# Editing a nanobody against a probable 2-phosphosulfolactate phosphatase

The target is a probable 2-phosphosulfolactate phosphatase from Bacillota, possibly just one domain of it. The site is a largely hydrophobic helical surface with neighboring loops. The binder is a nanobody of 113 residues, with binding loops called CDR1, CDR2 and CDR3. Every structure and outcome here is computed, and real binding may differ.

Target sequence: MLKIYVASTPHELPLVTDMAQYTAVVIDALRATSTITTALHNGCGRIFPVSTVAEAAALKEQMPHALLAGERQGAKLSGYDLGNSPFEYAPEAIAGREVIFTTSNGTRTLVACESAGLVVVASFLNRSAVAKAVQATGRDILIACAGHHGKLAAEDLACAGAIIVTFIEHQAYQLTDGALAALAIYGAWHDSLPALLGQSFSGRNVASLGYEDDIAYCAQLDVFNVVPIYQSKQITAS

Starting nanobody: EVQLVESGGGVVQPGGSLRLSCVASRIDYILFLIAWYRQTPGNQRDWLATILGGSYKKYADSVKGRFTVSRDNAKNTVYLQMNSLRPEDTALYYCRDLITGYWGQGTLVTVSS

Numbering runs sequentially along each chain and follows no antibody scheme. At the start, the nanobody's CDR1 and CDR3 cover hydrophobic target residues, including I168, L180 and L183. CDR2 reaches the target's Y186 and H190, and shares E169 with the nanobody's framework.

## CDR1 and the hydrophobic patch

The first edit is L33W, replacing a leucine that rests against the target's I168 and L183. Versus the starting design, this variant is probably the stronger binder. W33 lies on the target's L180, L183 and A184, and its broad ring plausibly buries more of this nonpolar surface. The binder also shifts, losing a hydrogen bond from its Y37 to the backbone of target E169, along with some packing by its L52 and I99. L33W is carried forward.

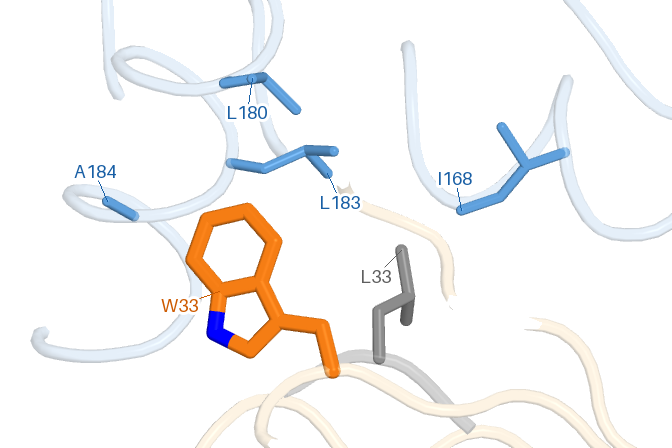
L33W beside target I168, L180, L183 and A184, with the old side chain gray, the new one orange and target residues blue. The close-ups each come from a single predicted structure, whose polar contacts are dashed; the description keeps to bonds found in a majority of the models.

## CDR2 and CDR3 around E169

The next variant pairs K58E with L98R. K58 forms a salt bridge with the target's E169, while L98 grazes its I168, L175 and L180. The variant's affinity is estimated to be far lower than that of the best design so far, and it has no reliable placement on the target. E58 might repel E169, and R98 brings charge to a hydrophobic patch, so either could be responsible. Neither is kept.

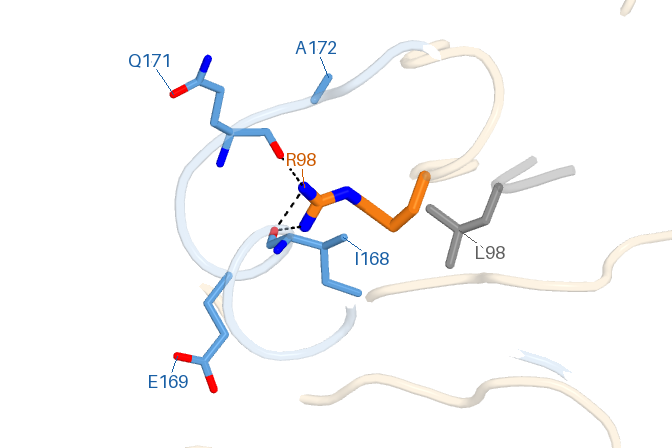
L98R with target I168, E169, Q171 and A172.

L52I and K58Q come next. L52 lightly touches the target's V165, L183 and G187, and K58 again supplies the salt bridge to E169. Once both are introduced, the nanobody is predicted to become a much weaker binder, with no dependable pose. Glutamine may be a poor partner for E169 here, or isoleucine's branching may fit badly. The pair is dropped.

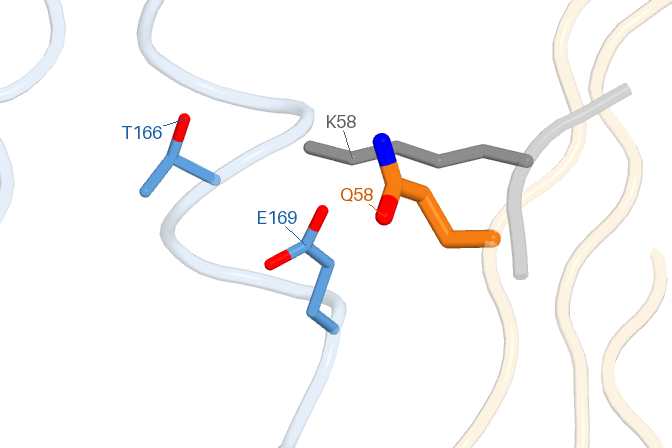
K58Q with target T166 and E169.

## CDR2 at the Y186 and H190 rim

S55D and Y56K alter adjacent residues. S55 brushes the target's G187 and H190, while Y56 packs against its V165, Y186 and H190. Together the edits are likely a major setback, leaving the binding position uncertain. They remove a ring and add two charges beside the target's aromatic side chains, which could disrupt packing. Both are discarded.

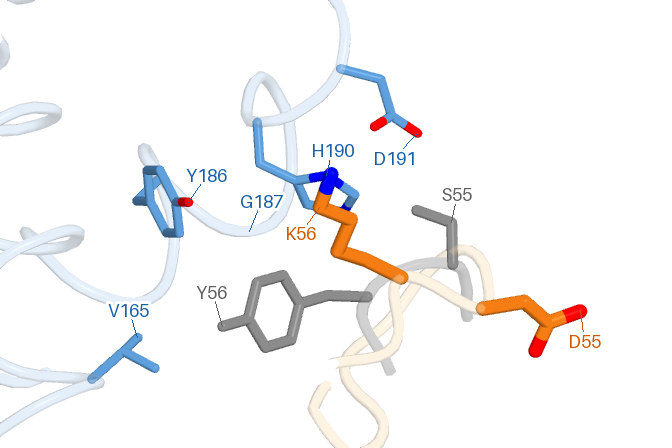
Y56K and S55D with target V165, Y186, G187, H190 and D191.

Another variant combines S55V with I99L. Both original residues make only light contact, S55 with the target's G187 and H190, and I99 with its L180. Introduced into the best design so far, the pair produces a large predicted loss in binding. No trustworthy pose emerges, and such marginal contacts do not explain why. Neither edit stays.

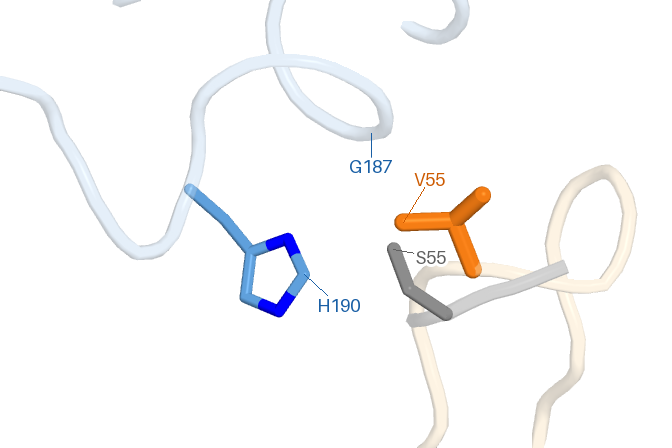
S55V with target G187 and H190.

Y56L alone swaps the ring lying against the target's V165, Y186 and H190 for a branched aliphatic side chain. Carrying it, the nanobody is probably a far weaker binder than the best design so far, and it cannot be placed with confidence. Leucine is hydrophobic but has no flat face, which suggests that shape matters here. Y56 stays.

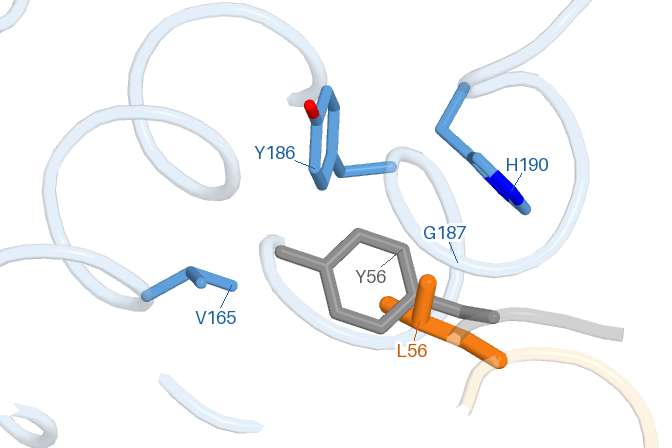
Y56L with target V165, Y186, G187 and H190.

Y56W puts a double ring in place of the same tyrosine, against the same three target residues. Versus the best design so far, this variant is probably much the weaker binder, with its pose unresolved. Tryptophan may be too bulky for the space, so aromatic character alone seems insufficient. The edit is set aside.

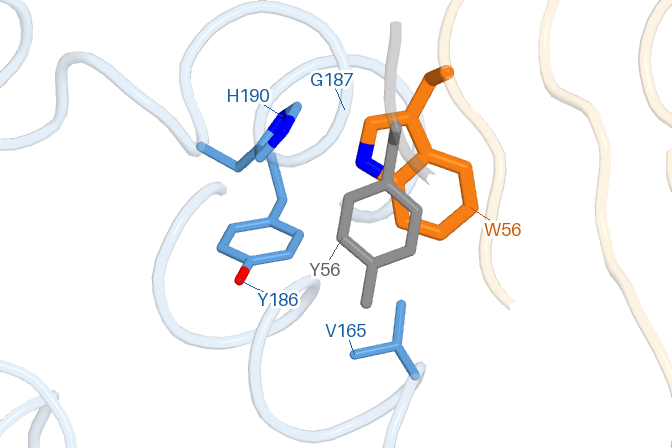
Y56W with target V165, Y186, G187 and H190.

S55A and Y56F each remove a hydroxyl, one from the serine skimming the target's G187 and H190, the other from the tyrosine on its V165, Y186 and H190. This variant's affinity is estimated to be far below that of the best design so far, and no clear pose is found. The contacts do not account for so large an effect, and neither edit can be singled out. The best design so far still carries only L33W.

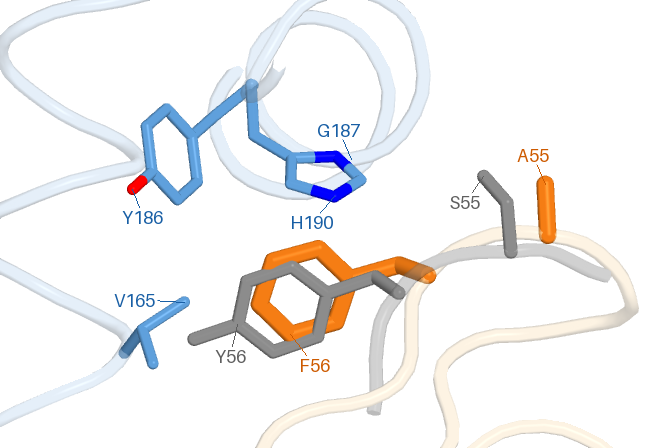
Y56F and S55A with target V165, Y186, G187 and H190.

## CDR3 and the loop around A172

R96W replaces an arginine that lies against the target's A172, and L98E replaces the leucine grazing its I168, L175 and L180. Once they are introduced, the nanobody is expected to bind far more weakly, without a reliable pose. Tryptophan could crowd the target's loop, or glutamate could be costly to bury among nonpolar residues. Neither is carried forward.

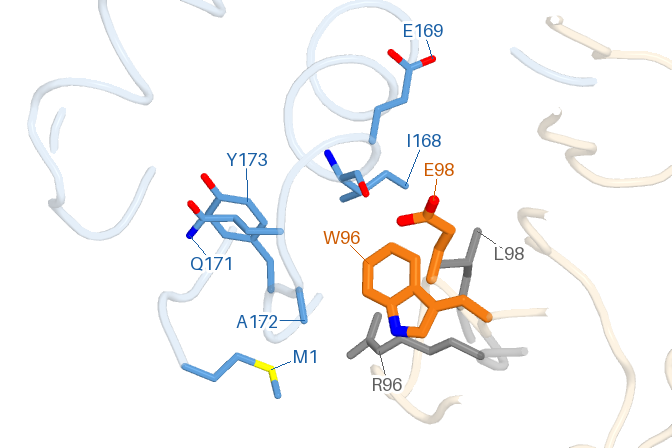
R96W and L98E with target M1, I168, E169, Q171, A172 and Y173.

## The helical face around G187 and its edges

L52W is paired with K58H. L52 makes only glancing contact with the target's V165, L183 and G187, while K58 holds the salt bridge to E169. The combination is likely a large improvement. W52 settles on the target's G187 and A188, and H58 hydrogen bonds to E169. The binder shifts, so that its W33 leaves target L180 and A184 for V165 and G187, and its Y37 regains the bond to the E169 backbone.

Glycine and alanine leave a shallow area on a helix that a broad ring can cover, which may explain the gain, although the two edits share the credit. The salt bridge appears dispensable in this arrangement. Both edits are kept.

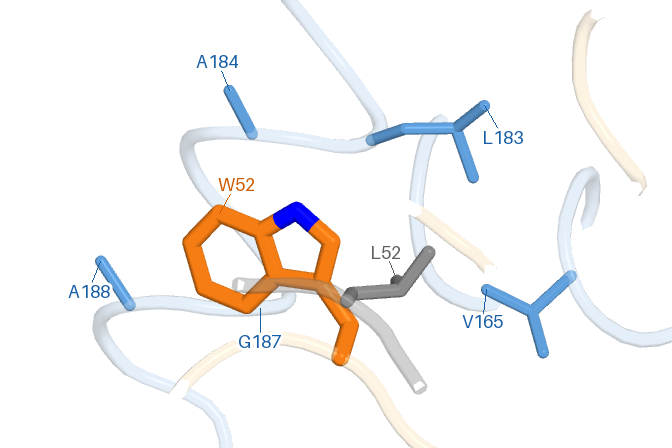
L52W with target V165, L183, A184, G187 and A188.

The next variant combines W33L, restoring the original leucine, with S55H. W33 now covers the target's V165, L183 and G187, and S55 hydrogen bonds to H190. Introduced into the best design so far, these edits produce a steep predicted loss in binding and leave the pose in doubt. Losing the tryptophan's coverage is a plausible cause, consistent with the first variant, but histidine may also crowd the rim. Both are rejected.

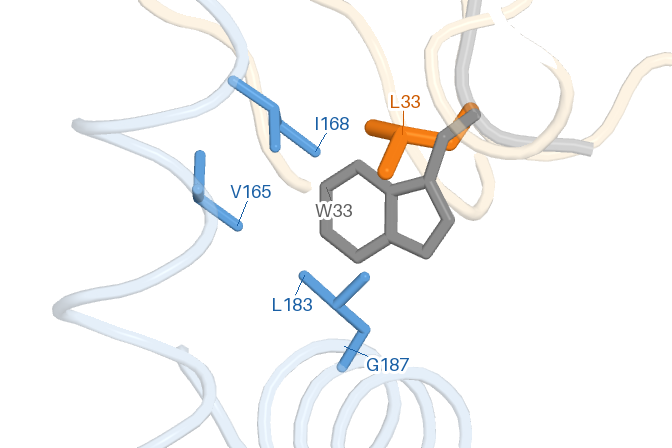
W33L with target V165, I168, L183 and G187.

S55P alone replaces the serine that hydrogen bonds to the target's H190. Carrying it, the nanobody probably binds about as well as the best design so far. P55 rests on the target's A188, while the binder's W52 gains contact with A184 and its Y56 with G187. The added packing may offset the lost hydrogen bond. With no clear gain, S55 stays.

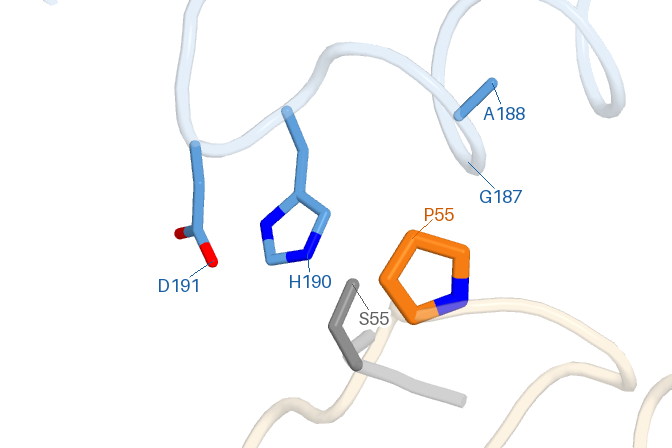
S55P with target G187, A188, H190 and D191.

Y56F returns, this time with G101N in CDR3. Y56 packs against the target's V165, Y186 and H190, with a backbone hydrogen bond to H190, while G101 has no consistent contact. Versus the best design so far, this variant is probably the stronger binder. F56 keeps the packing on Y186 and H190, though the V165 contact and the hydrogen bond disappear. N101 reaches the target's A172, and the binder's W47 and W52 pick up target H170 and A184, respectively.

The wider contact may explain the gain, but neither edit is tested alone. Y56F fared poorly alongside S55A in an earlier design, so its effect may depend on its companions. Y56F and G101N are both carried forward.

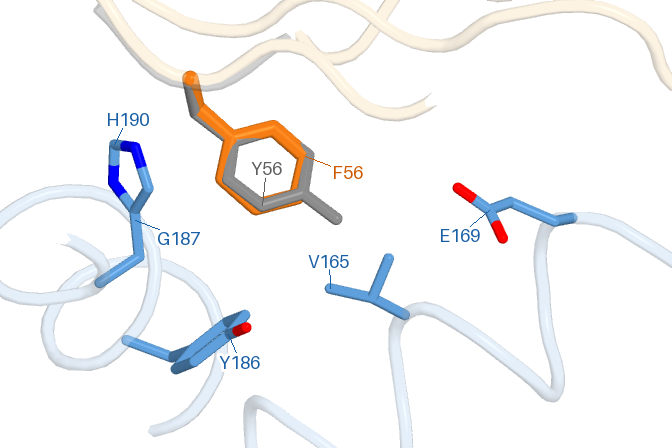
Y56F with target V165, E169, Y186, G187 and H190.

S55E lengthens and charges a side chain that now only brushes the target's H190. The variant's affinity is estimated to be far lower than that of the best design so far. E55 still only grazes H190. The binder's L98 gains contact with target E169, but its W33 loses G187 and its W52 loses A184. Glutamate may unsettle the tryptophans' packing, though these modest changes only partly explain the drop. S55 is retained.

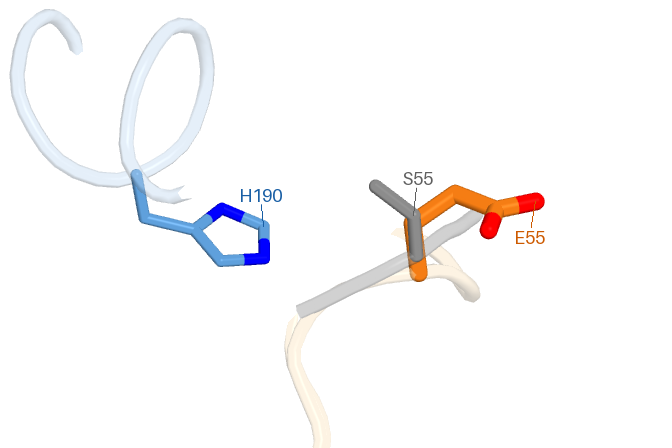
S55E with target H190.

## The whole interface

The best design overall carries L33W, L52W, Y56F, K58H and G101N. It is predicted to bind far more strongly than the starting nanobody, and its interface is modelled with confidence.

Final nanobody: EVQLVESGGGVVQPGGSLRLSCVASRIDYILFWIAWYRQTPGNQRDWLATIWGGSFKHYADSVKGRFTVSRDNAKNTVYLQMNSLRPEDTALYYCRDLITNYWGQGTLVTVSS

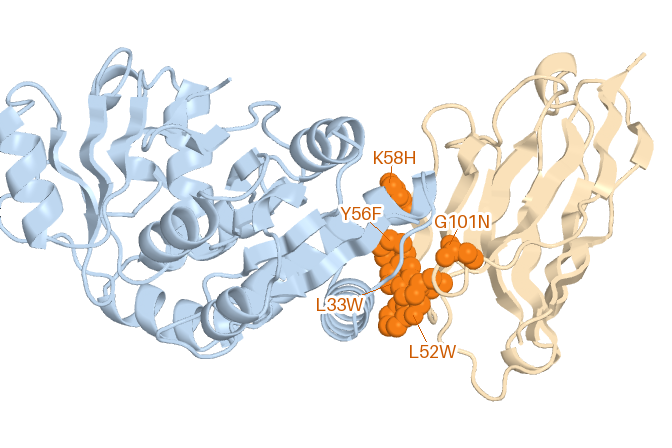
The final complex, with the target pale blue, the binder pale orange and side chains that differ from the start as orange spheres.

The predictions favor broad rings over the target's V165, L183, A184 and G187, supplied by the binder's W33 and W52. Against the target's Y186 and H190, they favor a single aromatic ring, tyrosine or phenylalanine, at binder position 56. The target's E169 is met by hydrogen bonds, from the binder's T50 and H58 and, at its backbone, from Y37, with W47 packed alongside.

In CDR3, the favored design keeps hydrophobic L98 and I99 on the target's I168 and L180. Its R96 bonds to the backbone of target I168, and its N101 touches target A172.

The predictions argue against leucine or tryptophan at binder position 56 and glutamate at 55, where serine and proline fare about equally. Charge at 98 and glutamate at 58 also look risky, although they appear only in paired edits.